# An antibody Fv against a molybdenum cofactor carrier: mutations around Trp91 and Arg101

The target was the molybdenum cofactor carrier from Actinomycetes, and the binder was an antibody Fv, a paired heavy and light variable domain.

Target sequence: MRRIHRVVSGGQSGADRAGLDAAVAAGVEYGGWCPAGGWAEDYPCAPGLLADYPGLREAPGSDPSLRTYLNVRDSHATLIIGDQGVRHGNWCSPGTDLTIRTAGALGRPLLRDSGDPAEVERWLSGLGYQLTLNVAGPRESEQPGLYERARVVLGALLGHS

Starting binder: VH: EVQLVESGGGLVQPGRSLRLSCAASGFTFSDYAMHWARQVPGKGLEWVSGINPDGDSTEYADSVKGRFAMSRDNAKNSLYLEMNSLRTEDTALYYCAKDLGGGGGTYAFVMDVWGQGTTVTVSS VL: DIQMTQSPSSLSASVGDRVTITCRASQSILDLLSWYQQKPGKAPKLLINSASTLQSGVPPWFSGSGSGTDFTLTISSLQPEDFATYYCQQLLKNPLTFGQGTKVEIK

The two are predicted to dock like this:
């Protein structure tokens, strides 16, 4: 019985994308809500992400807040990989802030990644089995190298054959 | 028992400054975001400002932005609001409030425990 | 800013009455809305988080519903201790705006 049964994300470059790709590589189900039109910064034109990630569903609008809310709601736990510096007047980047606020409001477990897969495994061990894990984080353009870092963390969490 | 005790209110003239304090106890203060809210006599509630658990990020209502500064001292379990360039419309009962979220870096923007408030009166 | 409009601004009711208070947001706030109760001379008390989740210690005759822009607080059988002012607050983005309040008075 796997601890993580399913990985969901918004499909954006960076941590989101790494979540989907790590799940595929490990034979773990993927899904999640993406913006209407399948938009991501490296998929600017419809059908966007859906051409390469048909397991995603379009949120009923293009507002990032909607798909972010839905991915937190429709998961057991959220892992944020990567951490933007906090701007004056903002608690986190707008996307990360919304993810954290939504998890807090809905009472969903959330961990902000330290880069240590063992920390993530300890956290998940307290949550049970057959989990749907939401993977979130900055865009690749906001933190270059984040995709590869996230792939390492998620490969460790999902890997075994 | 979570307790929040505000102090520092008083009567001040327009254009002057005042500093409010909130002493927190009964919880691990540094794990929680904190808020200030106010209530004008005879009117409703207004969120004033919020600060993250580490104290390095703040947000403000448009009506006070640029005039008020929120801060916290996690070693002293204390929250502060520096109110500058006060106006008569800042007259209110000011509440300190704890955010519902905590642990794992979460916050909810939901104020689950409120202090008793401290009164600020701005008049000539 | 997201405006929150409550209806009615006040109402009179008797013990045992069913009371319904509505809150409308100027844009969708998903289900990110809280309800507070405030008795005279007291600080506000959180009743409901995320539109429908009752907080610990809140009586079972309170309930919340709605999503998007339209939300309702229901008191299914009003008790003497429930005469108070009720506020909604949106939780989607700063500034965290409150509704104007609804005062529930003894008829």
């Amino acid at each position: 019985m796997r601890r993580i049964h399913r990985v969901v994300s918004g499909g954006q470059s960076g941590a989101d994308r790494a979540g989907l790709d790590a799940a595929v590589a490990a034979g773990v189900e993927y899904g999640g809500w993406c913006p209407a039109g399948g938009w991501a910064e490296d998929y600017p034109c419809a059908p966007g992400l859906l051409a390469d990630y048909p397991g995603l569903r379009e949120a009923p609008g293009s507002d990032p807040s909607l798909r972010t809310y839905l991915n937190v709601r429709d998961s057991h736990a959220t892992l944020i990989i990567g951490d933007q510096g906090v701007r004056h007047g903002n608690w986190c980047s707008p996307g990360t802030d919304l993810t954290i606020r939504t998890a807090g409001a809905l009472g969903r477990p959330l961990l902000r990644d330290s880069g240590d897969p063992a920390e993530v495994e300890r956290w998940l061990s307290g949550l049970g089995y057959q989990l749907t894990l939401n993977v979130a984080g900055p865009r690749e353009s906001e933190q270059p190298g984040l995709y590869e870092r996230a792939r390492v963390v998620l490969g460790a969490l999902l890997g075994h054959s | 028992e979570v307790q929040l005790v505000e102090s520092g209110g008083g009567l001040v003239q327009p254009g002057r400054s005042l500093r409010l304090s909130c002493a927190a106890s009964g919880f691990t203060f540094s794990d929680y975001a904190m808020h200030w809210a106010r209530q004008v006599p005879g009117k409703g509630l207004e969120w004033v400002s919020g600060i993250n658990p580490d104290g390095d990020s703040t947000e403000y209502a448009d009506s006070v932005k640029g005039r008020f500064a929120m801060s916290r001292d996690n070693a002293k379990n204390s929250l502060y609001l520096e109110m500058n360039s006060l106006r008569t419309e800042d007259t209110a009962l000011y509440y300190c409030a704890k955010d519902l979220g905590g642990g794992g870096g979460t916050y909810a923007f939901v104020m689950d425990v409120w202090g008793q408030g401290t009164t600020v009166t701005v008049s000539s | 800013d997201i405006q929150m409009t409550q209806s009615p601004s006040s109402l009179s009711a008797s013990v045992g009455d069913r009371v319904t208070i509505t809150c409308r947001a100027s844009q969708s706030i998903l289900d990110l809305l809280s309800w507070y109760q405030q008795k005279p001379g007291k600080a506000p008390k959180l009743l409901i988080n995320s539109a429908s989740t009752l907080q610990s210690g809140v009586p079972p005759w309170f309930s919340g519903s709605g999503s998007g822009t339209d939300f309702t607080l229901t008191i299914s059988s009003l008790q003497p201790e429930d005469f108070a002012t009720y506020y909604c607050q949106q939780l989607l983005k700063n500034p965290l705006t409150f509704g104007q309040g609804t005062k529930v008075e003894i008829k």

Binder residues carry the prefix H: or L: for their chain, and target residues carry none. Antibody numbering runs sequentially along each chain.

The site poses a mixed chemical problem. A loop presents Trp91, a broad aromatic surface that calls for close packing. Around it sit three arginines, Arg87, Arg101 and Arg112, whose positive charges need partners or at least tolerant neighbours. Helices add greasy patches at Leu66, Leu98 and Ile100, along with Tyr69, which is both aromatic and polar. Near Ala105 the target offers backbone groups that only a well-placed polar side chain can reach.

In the starting model the heavy chain covered Trp91, while the light chain reached Tyr69, Arg101 and Ala105. Both the structures and the verdicts on binding below were computed by structure prediction; nothing was measured. Each round was compared with the running best, the design to which new mutations were added.

## Round 1: L:Leu92 and L:Lys93

This round put phenylalanine in place of L:Leu92 and tyrosine in place of L:Lys93, neighbours in CDR-L3. L:Leu92 made a hydrogen bond to Arg101 through its backbone, and L:Lys93 only grazed the same arginine.

Predicted affinity stayed level, so neither mutation was carried forward. L:Phe92 kept the backbone hydrogen bond and added packing against Ser65 and Leu98, while L:Tyr93 made only slight contact with Asp63 and Arg101. The extra aromatic surface apparently brought little net gain, though the pair cannot be separated.

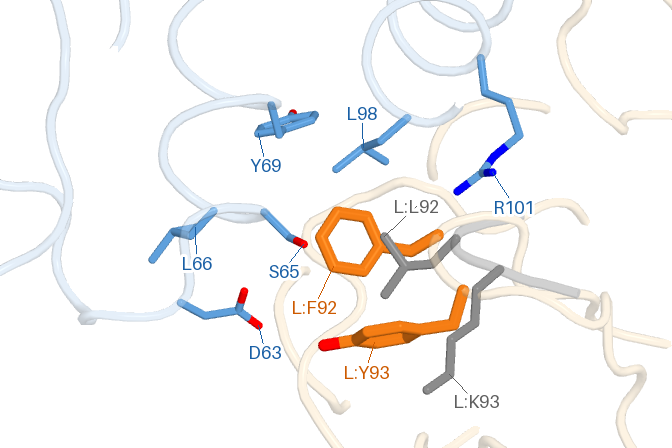
Close-up of phenylalanine in place of L:Leu92 and tyrosine in place of L:Lys93, with old side chains gray, new ones orange and target residues, including Ser65, Leu98 and Arg101, blue. Dashes in these pictures mark polar contacts in a single prediction; the description keeps to bonds found in a majority of the models.

## Round 2: L:Ser50

Aspartate was placed in CDR-L2 in place of L:Ser50, whose side chain had hydrogen-bonded to the backbone of Ala105.

The mutation was expected to hurt, and the starting design remained the running best. No reliable placement of the variant emerged, so its contacts cannot be read. One plausible inference is that a small neutral side chain suited this spot better than a full negative charge.

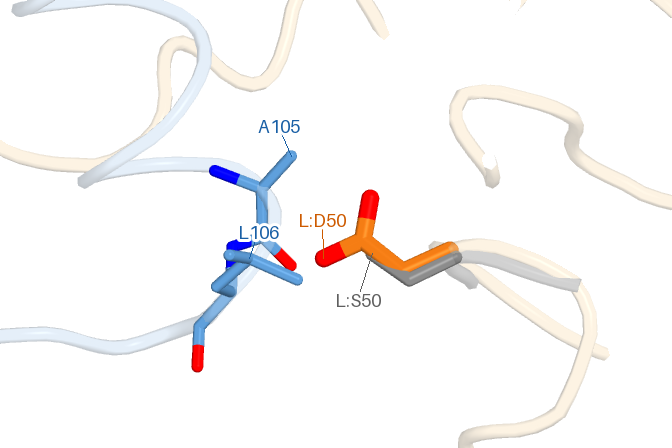
Close-up of aspartate in place of L:Ser50, laid onto the earlier design's pose, with target residues Ala105 and Leu106.

## Round 3: L:Leu92

The mutation here was isoleucine in place of L:Leu92, the CDR-L3 residue whose backbone hydrogen-bonded to Arg101. It swapped one greasy side chain for another of the same size but different branching.

Predicted affinity rose sharply, and L:Ile92 entered the running best. Its own contacts were modest: light touches on Leu98 and Arg101, without the earlier backbone hydrogen bond. Nearby, L:Asn94 gained a hydrogen bond to Arg101. On the heavy chain, H:Ala33 no longer packed against Trp91, and H:Ser57 lost its hydrogen bond to that residue's backbone. This mixture of gains and losses does not explain so large a rise.

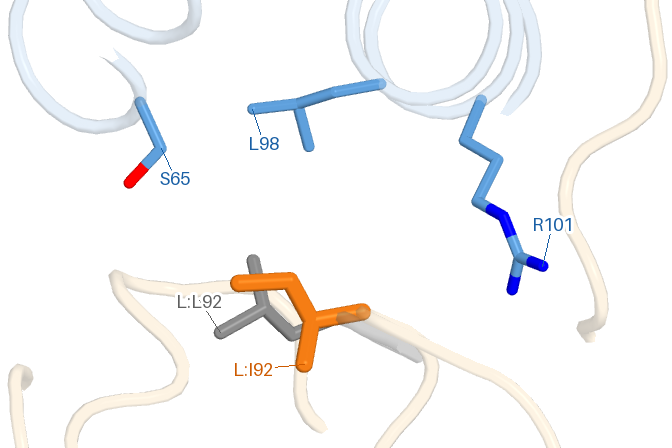
Close-up of isoleucine in place of L:Leu92, with target residues Ser65, Leu98 and Arg101.

## Round 4: H:Tyr107

Arginine was tried in place of H:Tyr107, at the heart of CDR-H3. The tyrosine packed against Trp91, Asp97, Ile100 and Arg101, and also hydrogen-bonded to Asp97.

Predicted affinity fell, and the tyrosine stayed. H:Arg107 still lay against Trp91, but the other contacts were gone, including the hydrogen bond to Asp97. A likely reason is that a positive charge fits poorly in a pocket that already contains Arg101.

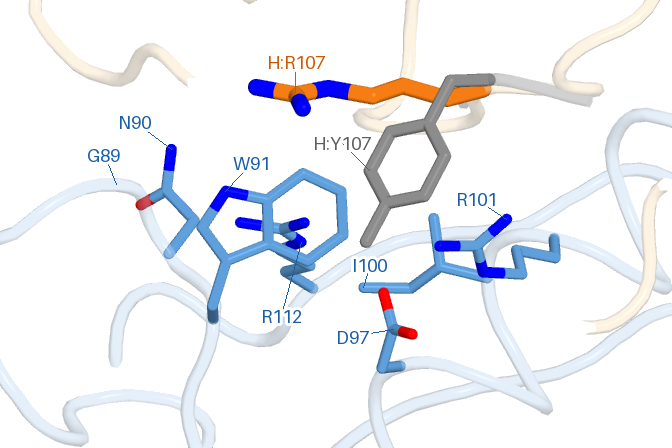
Close-up of arginine in place of H:Tyr107, with target residues including Trp91, Asp97, Ile100 and Arg101.

## Round 5: L:Ile92

This round returned to CDR-L3 with aspartate in place of L:Ile92, which touched Leu98 and Arg101 lightly. An acid near an arginine might form a salt bridge; it would also put a charge beside a leucine.

The mutation was expected to hurt badly, and L:Ile92 was retained. The model gave no trustworthy position for the variant, so no salt bridge can be claimed. Across the variants tried here, greasy side chains were tolerated or favored and the charged one was not, which suggests that the position prefers to stay nonpolar.

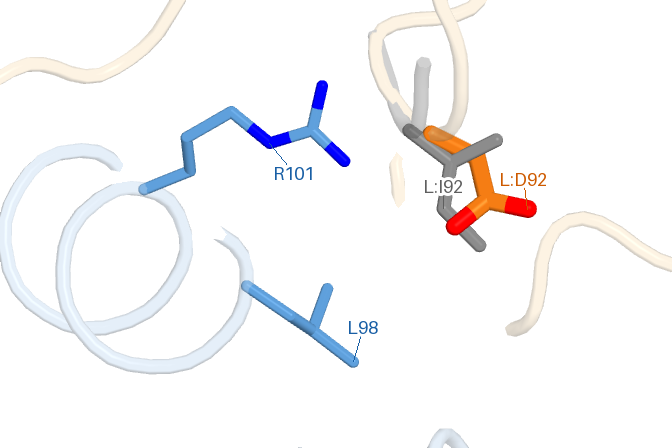
Close-up of aspartate in place of L:Ile92, with target residues Leu98 and Arg101.

## Round 6: H:Tyr107

Leucine took the place of H:Tyr107, the residue that packed across Trp91, Asp97, Ile100 and Arg101 and hydrogen-bonded to Asp97. Leucine is greasy, but it has neither an aromatic ring nor a hydroxyl group.

A steep drop in predicted affinity followed, and the running best was unchanged. The variant could not be placed with any assurance. Since arginine also did worse here, the position probably needs tyrosine's combination of aromatic surface and polar group, not bulk or greasiness alone.

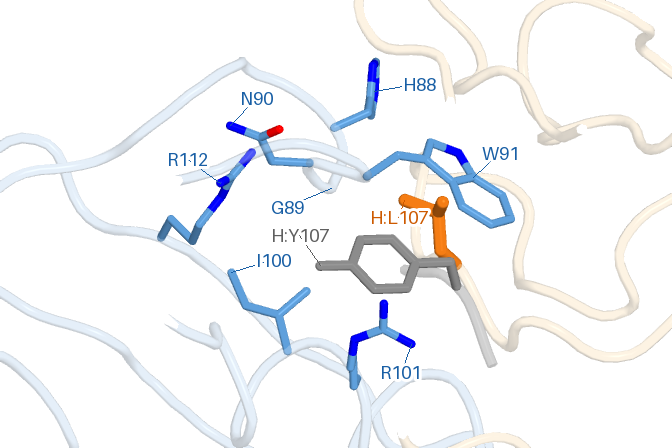
Close-up of leucine in place of H:Tyr107, with target residues including Trp91, Ile100 and Arg101.

## Round 7: H:Asn52 and H:Asp54

Two CDR-H2 mutations were made together: serine in place of H:Asn52, which packed against Trp91, and phenylalanine in place of H:Asp54, which lay at the edge of Arg87 and His88.

The pair made no real difference to predicted affinity, and neither mutation was kept. H:Ser52 still packed against Trp91, and H:Phe54 now packed against Arg87. The new aromatic contact may have been offset by the loss of an acid near a basic residue, but the two effects cannot be told apart.

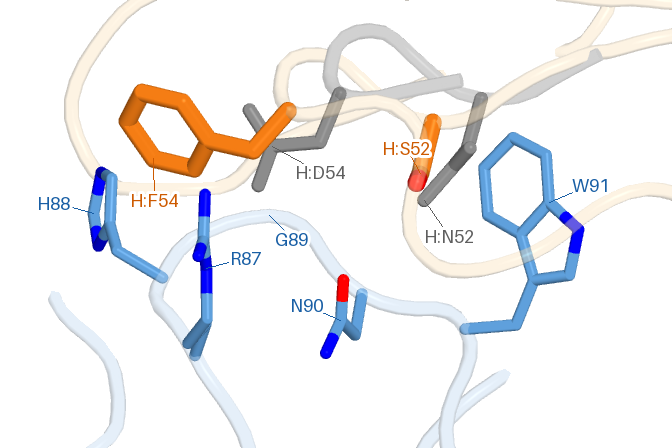
Close-up of serine in place of H:Asn52 and phenylalanine in place of H:Asp54, with target residues including Arg87, His88 and Trp91.

## Round 8: H:Asn52

Glutamate was introduced in place of H:Asn52, which sat against Trp91 from CDR-H2. The change made the side chain longer and gave it a negative charge.

It was expected to help, and H:Glu52 joined L:Ile92 in the running best. The packing on Trp91 was preserved, and a salt bridge to Arg112 appeared. That pairing of opposite charges is the likely source of the gain.

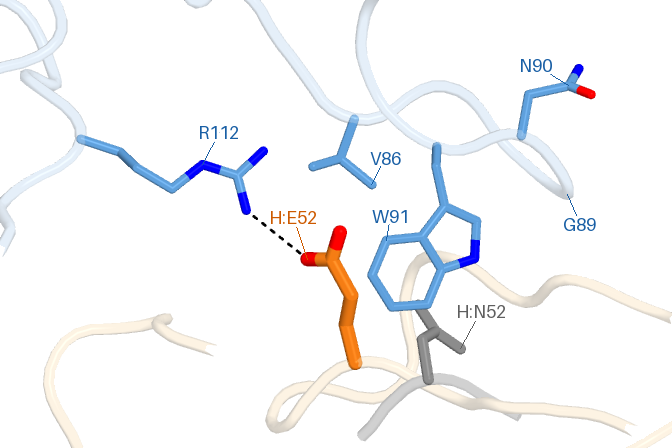
Close-up of glutamate in place of H:Asn52, with target residues including Trp91 and Arg112.

## Round 9: L:Asn49

Serine was substituted for L:Asn49, a framework residue beside CDR-L2. The asparagine side chain hydrogen-bonded to the backbone of Ala105.

Predicted affinity fell, so the asparagine remained. L:Ser49 made only faint contact with Ala105, and the hydrogen bond was absent. Serine is also polar, but its shorter side chain probably could not reach as well.

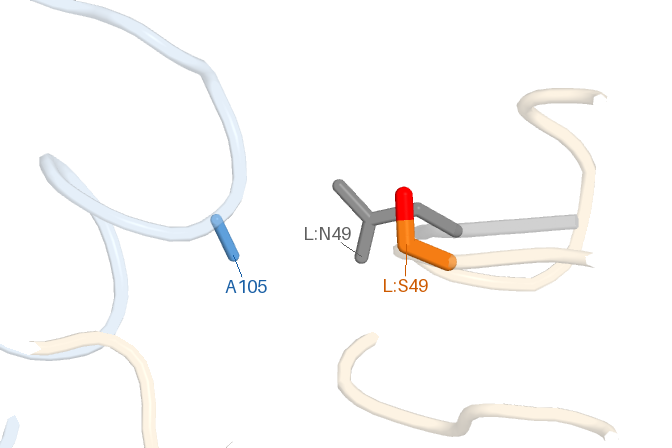
Close-up of serine in place of L:Asn49, with target residue Ala105.

## Round 10: L:Leu32

In CDR-L1, threonine was put in place of L:Leu32, which packed against Tyr69. Threonine is smaller and more polar.

The computed verdict was strongly unfavorable, and L:Leu32 was kept. With no dependable pose for the variant, its new contacts are unknown. The loss of greasy surface against Tyr69 is a reasonable, unconfirmed explanation.

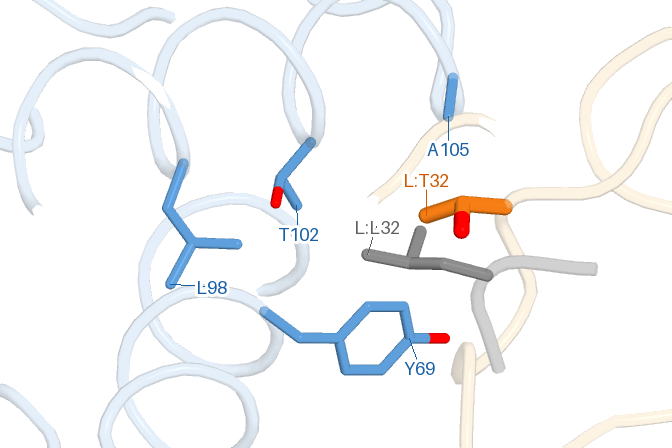
Close-up of threonine in place of L:Leu32, with target residues Tyr69, Leu98, Thr102 and Ala105.

## Round 11: L:Leu91

Phenylalanine replaced L:Leu91 in CDR-L3. The leucine's backbone hydrogen-bonded to Arg101, an interaction that does not depend directly on the side chain.

Predicted affinity rose, and L:Phe91 was carried forward. The backbone hydrogen bond survived, and the residue now packed against Ala105. The hydrogen bond from L:Ser50 to Ala105's backbone disappeared, so that bond does not seem indispensable. The larger nonpolar surface at position 91 probably more than made up for it.

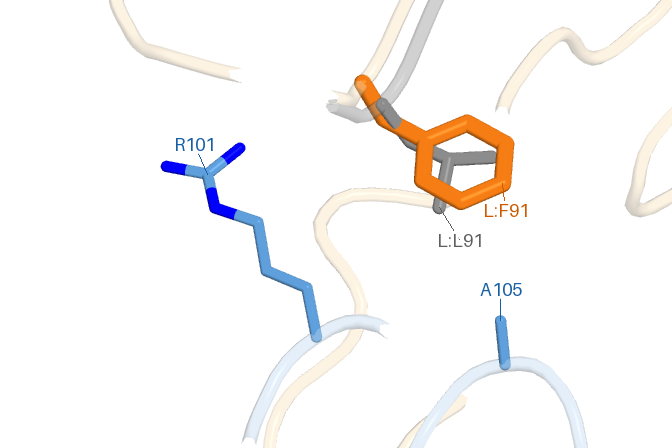
Close-up of phenylalanine in place of L:Leu91, with target residues Arg101 and Ala105.

## Round 12: H:Gly103

Arginine was tested in place of H:Gly103, in the glycine-rich stretch of CDR-H3. The glycine had no lasting contact with the target.

Predicted affinity was essentially unchanged, and the glycine stayed. The arginine found no stable target contact either, which fits the flat result.

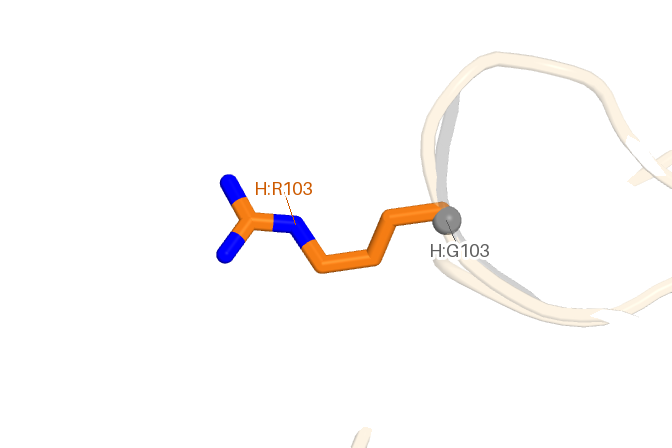
Close-up of arginine in place of H:Gly103, with no target residue close enough to be drawn.

## Round 13: H:Gly50 and H:Phe109

This round combined alanine in place of H:Gly50, in CDR-H2, with methionine in place of H:Phe109, in CDR-H3. The glycine only brushed Trp91, whereas the phenylalanine packed against Trp91 and Arg101.

Together they were expected to help, and both entered the running best. H:Ala50 now packed against Trp91, and H:Met109 kept both of its predecessor's partners. The added methyl group at position 50 may have contributed, but neither mutation was tested alone, so the credit remains shared.

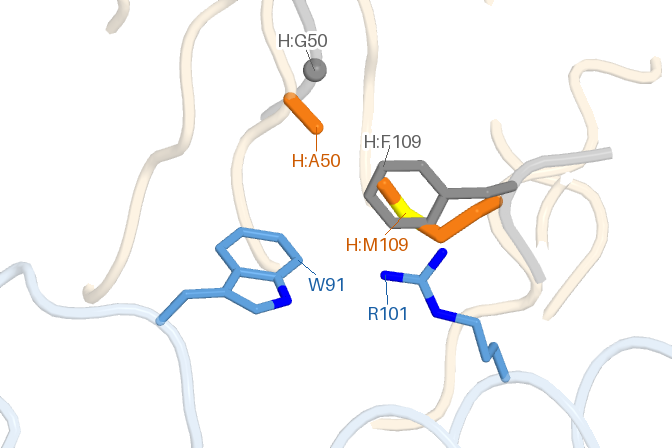
Close-up of methionine in place of H:Phe109 and alanine in place of H:Gly50, with target residues Trp91 and Arg101.

## Round 14: H:Gly104

Lysine was placed in CDR-H3 in place of H:Gly104, which skimmed Leu110, Leu111 and Arg112.

Predicted affinity did not move appreciably, and the glycine was retained. The lysine settled into no steady contact with the target. Little was given up and little gained, which is consistent with a marginal position.

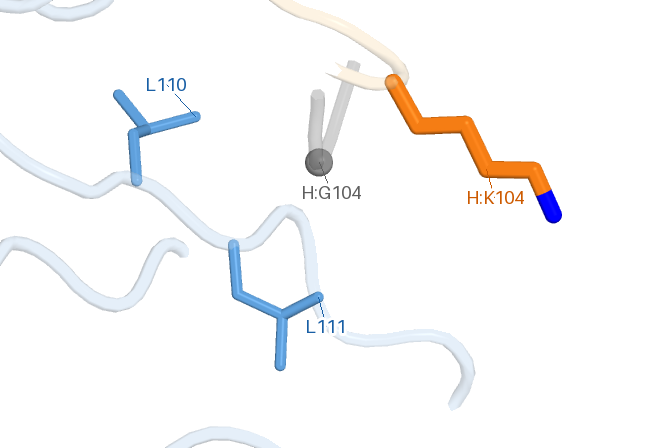
Close-up of lysine in place of H:Gly104, with target residues Leu110 and Leu111.

## The resulting design

The overall best was the running best from Round 13. It carried H:Ala50, H:Glu52, H:Met109, L:Phe91 and L:Ile92, and its predicted affinity was far above that of the starting design.

Final binder: VH: EVQLVESGGGLVQPGRSLRLSCAASGFTFSDYAMHWARQVPGKGLEWVSAIEPDGDSTEYADSVKGRFAMSRDNAKNSLYLEMNSLRTEDTALYYCAKDLGGGGGTYAMVMDVWGQGTTVTVSS VL: DIQMTQSPSSLSASVGDRVTITCRASQSILDLLSWYQQKPGKAPKLLINSASTLQSGVPPWFSGSGSGTDFTLTISSLQPEDFATYYCQQFIKNPLTFGQGTKVEIK

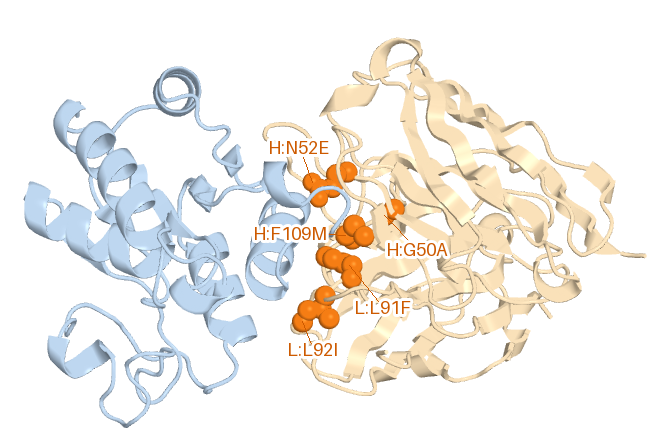
The whole final complex, with the target pale blue, the binder pale orange and the side chains that differ from the start shown as orange spheres.

## What this target wants from a binder

The predictions favor a heavy chain that surrounds Trp91 and answers the nearby charges. H:Tyr107 was central: arginine and leucine both did worse, so an aromatic side chain with a polar group is the safest choice there. At H:52, glutamate could keep the packing on Trp91 while pairing with Arg112. Alanine at H:50 and methionine at H:109 were favorable as a pair, with their separate effects unknown. The final model also showed H:Asp56 in a salt bridge with Arg87, a contact worth preserving although it was never tested by mutation.

On the light chain, the predictions favor nonpolar side chains at three positions: leucine at L:32 against Tyr69, phenylalanine at L:91 against Ala105, and isoleucine at L:92 near Leu98. The reason for isoleucine's large advantage over leucine remains unclear. L:Asn49 should keep its reach to the backbone of Ala105, since serine appeared too short.

The main thing to avoid is adding charge without a clear partner. Aspartate at L:50 or L:92 was unfavorable, as was arginine at H:107, whereas glutamate at H:52 had Arg112 to pair with. Long basic side chains at H:103 and H:104 gained no steady contacts and changed little, so those glycines offer less promising places to seek improvement.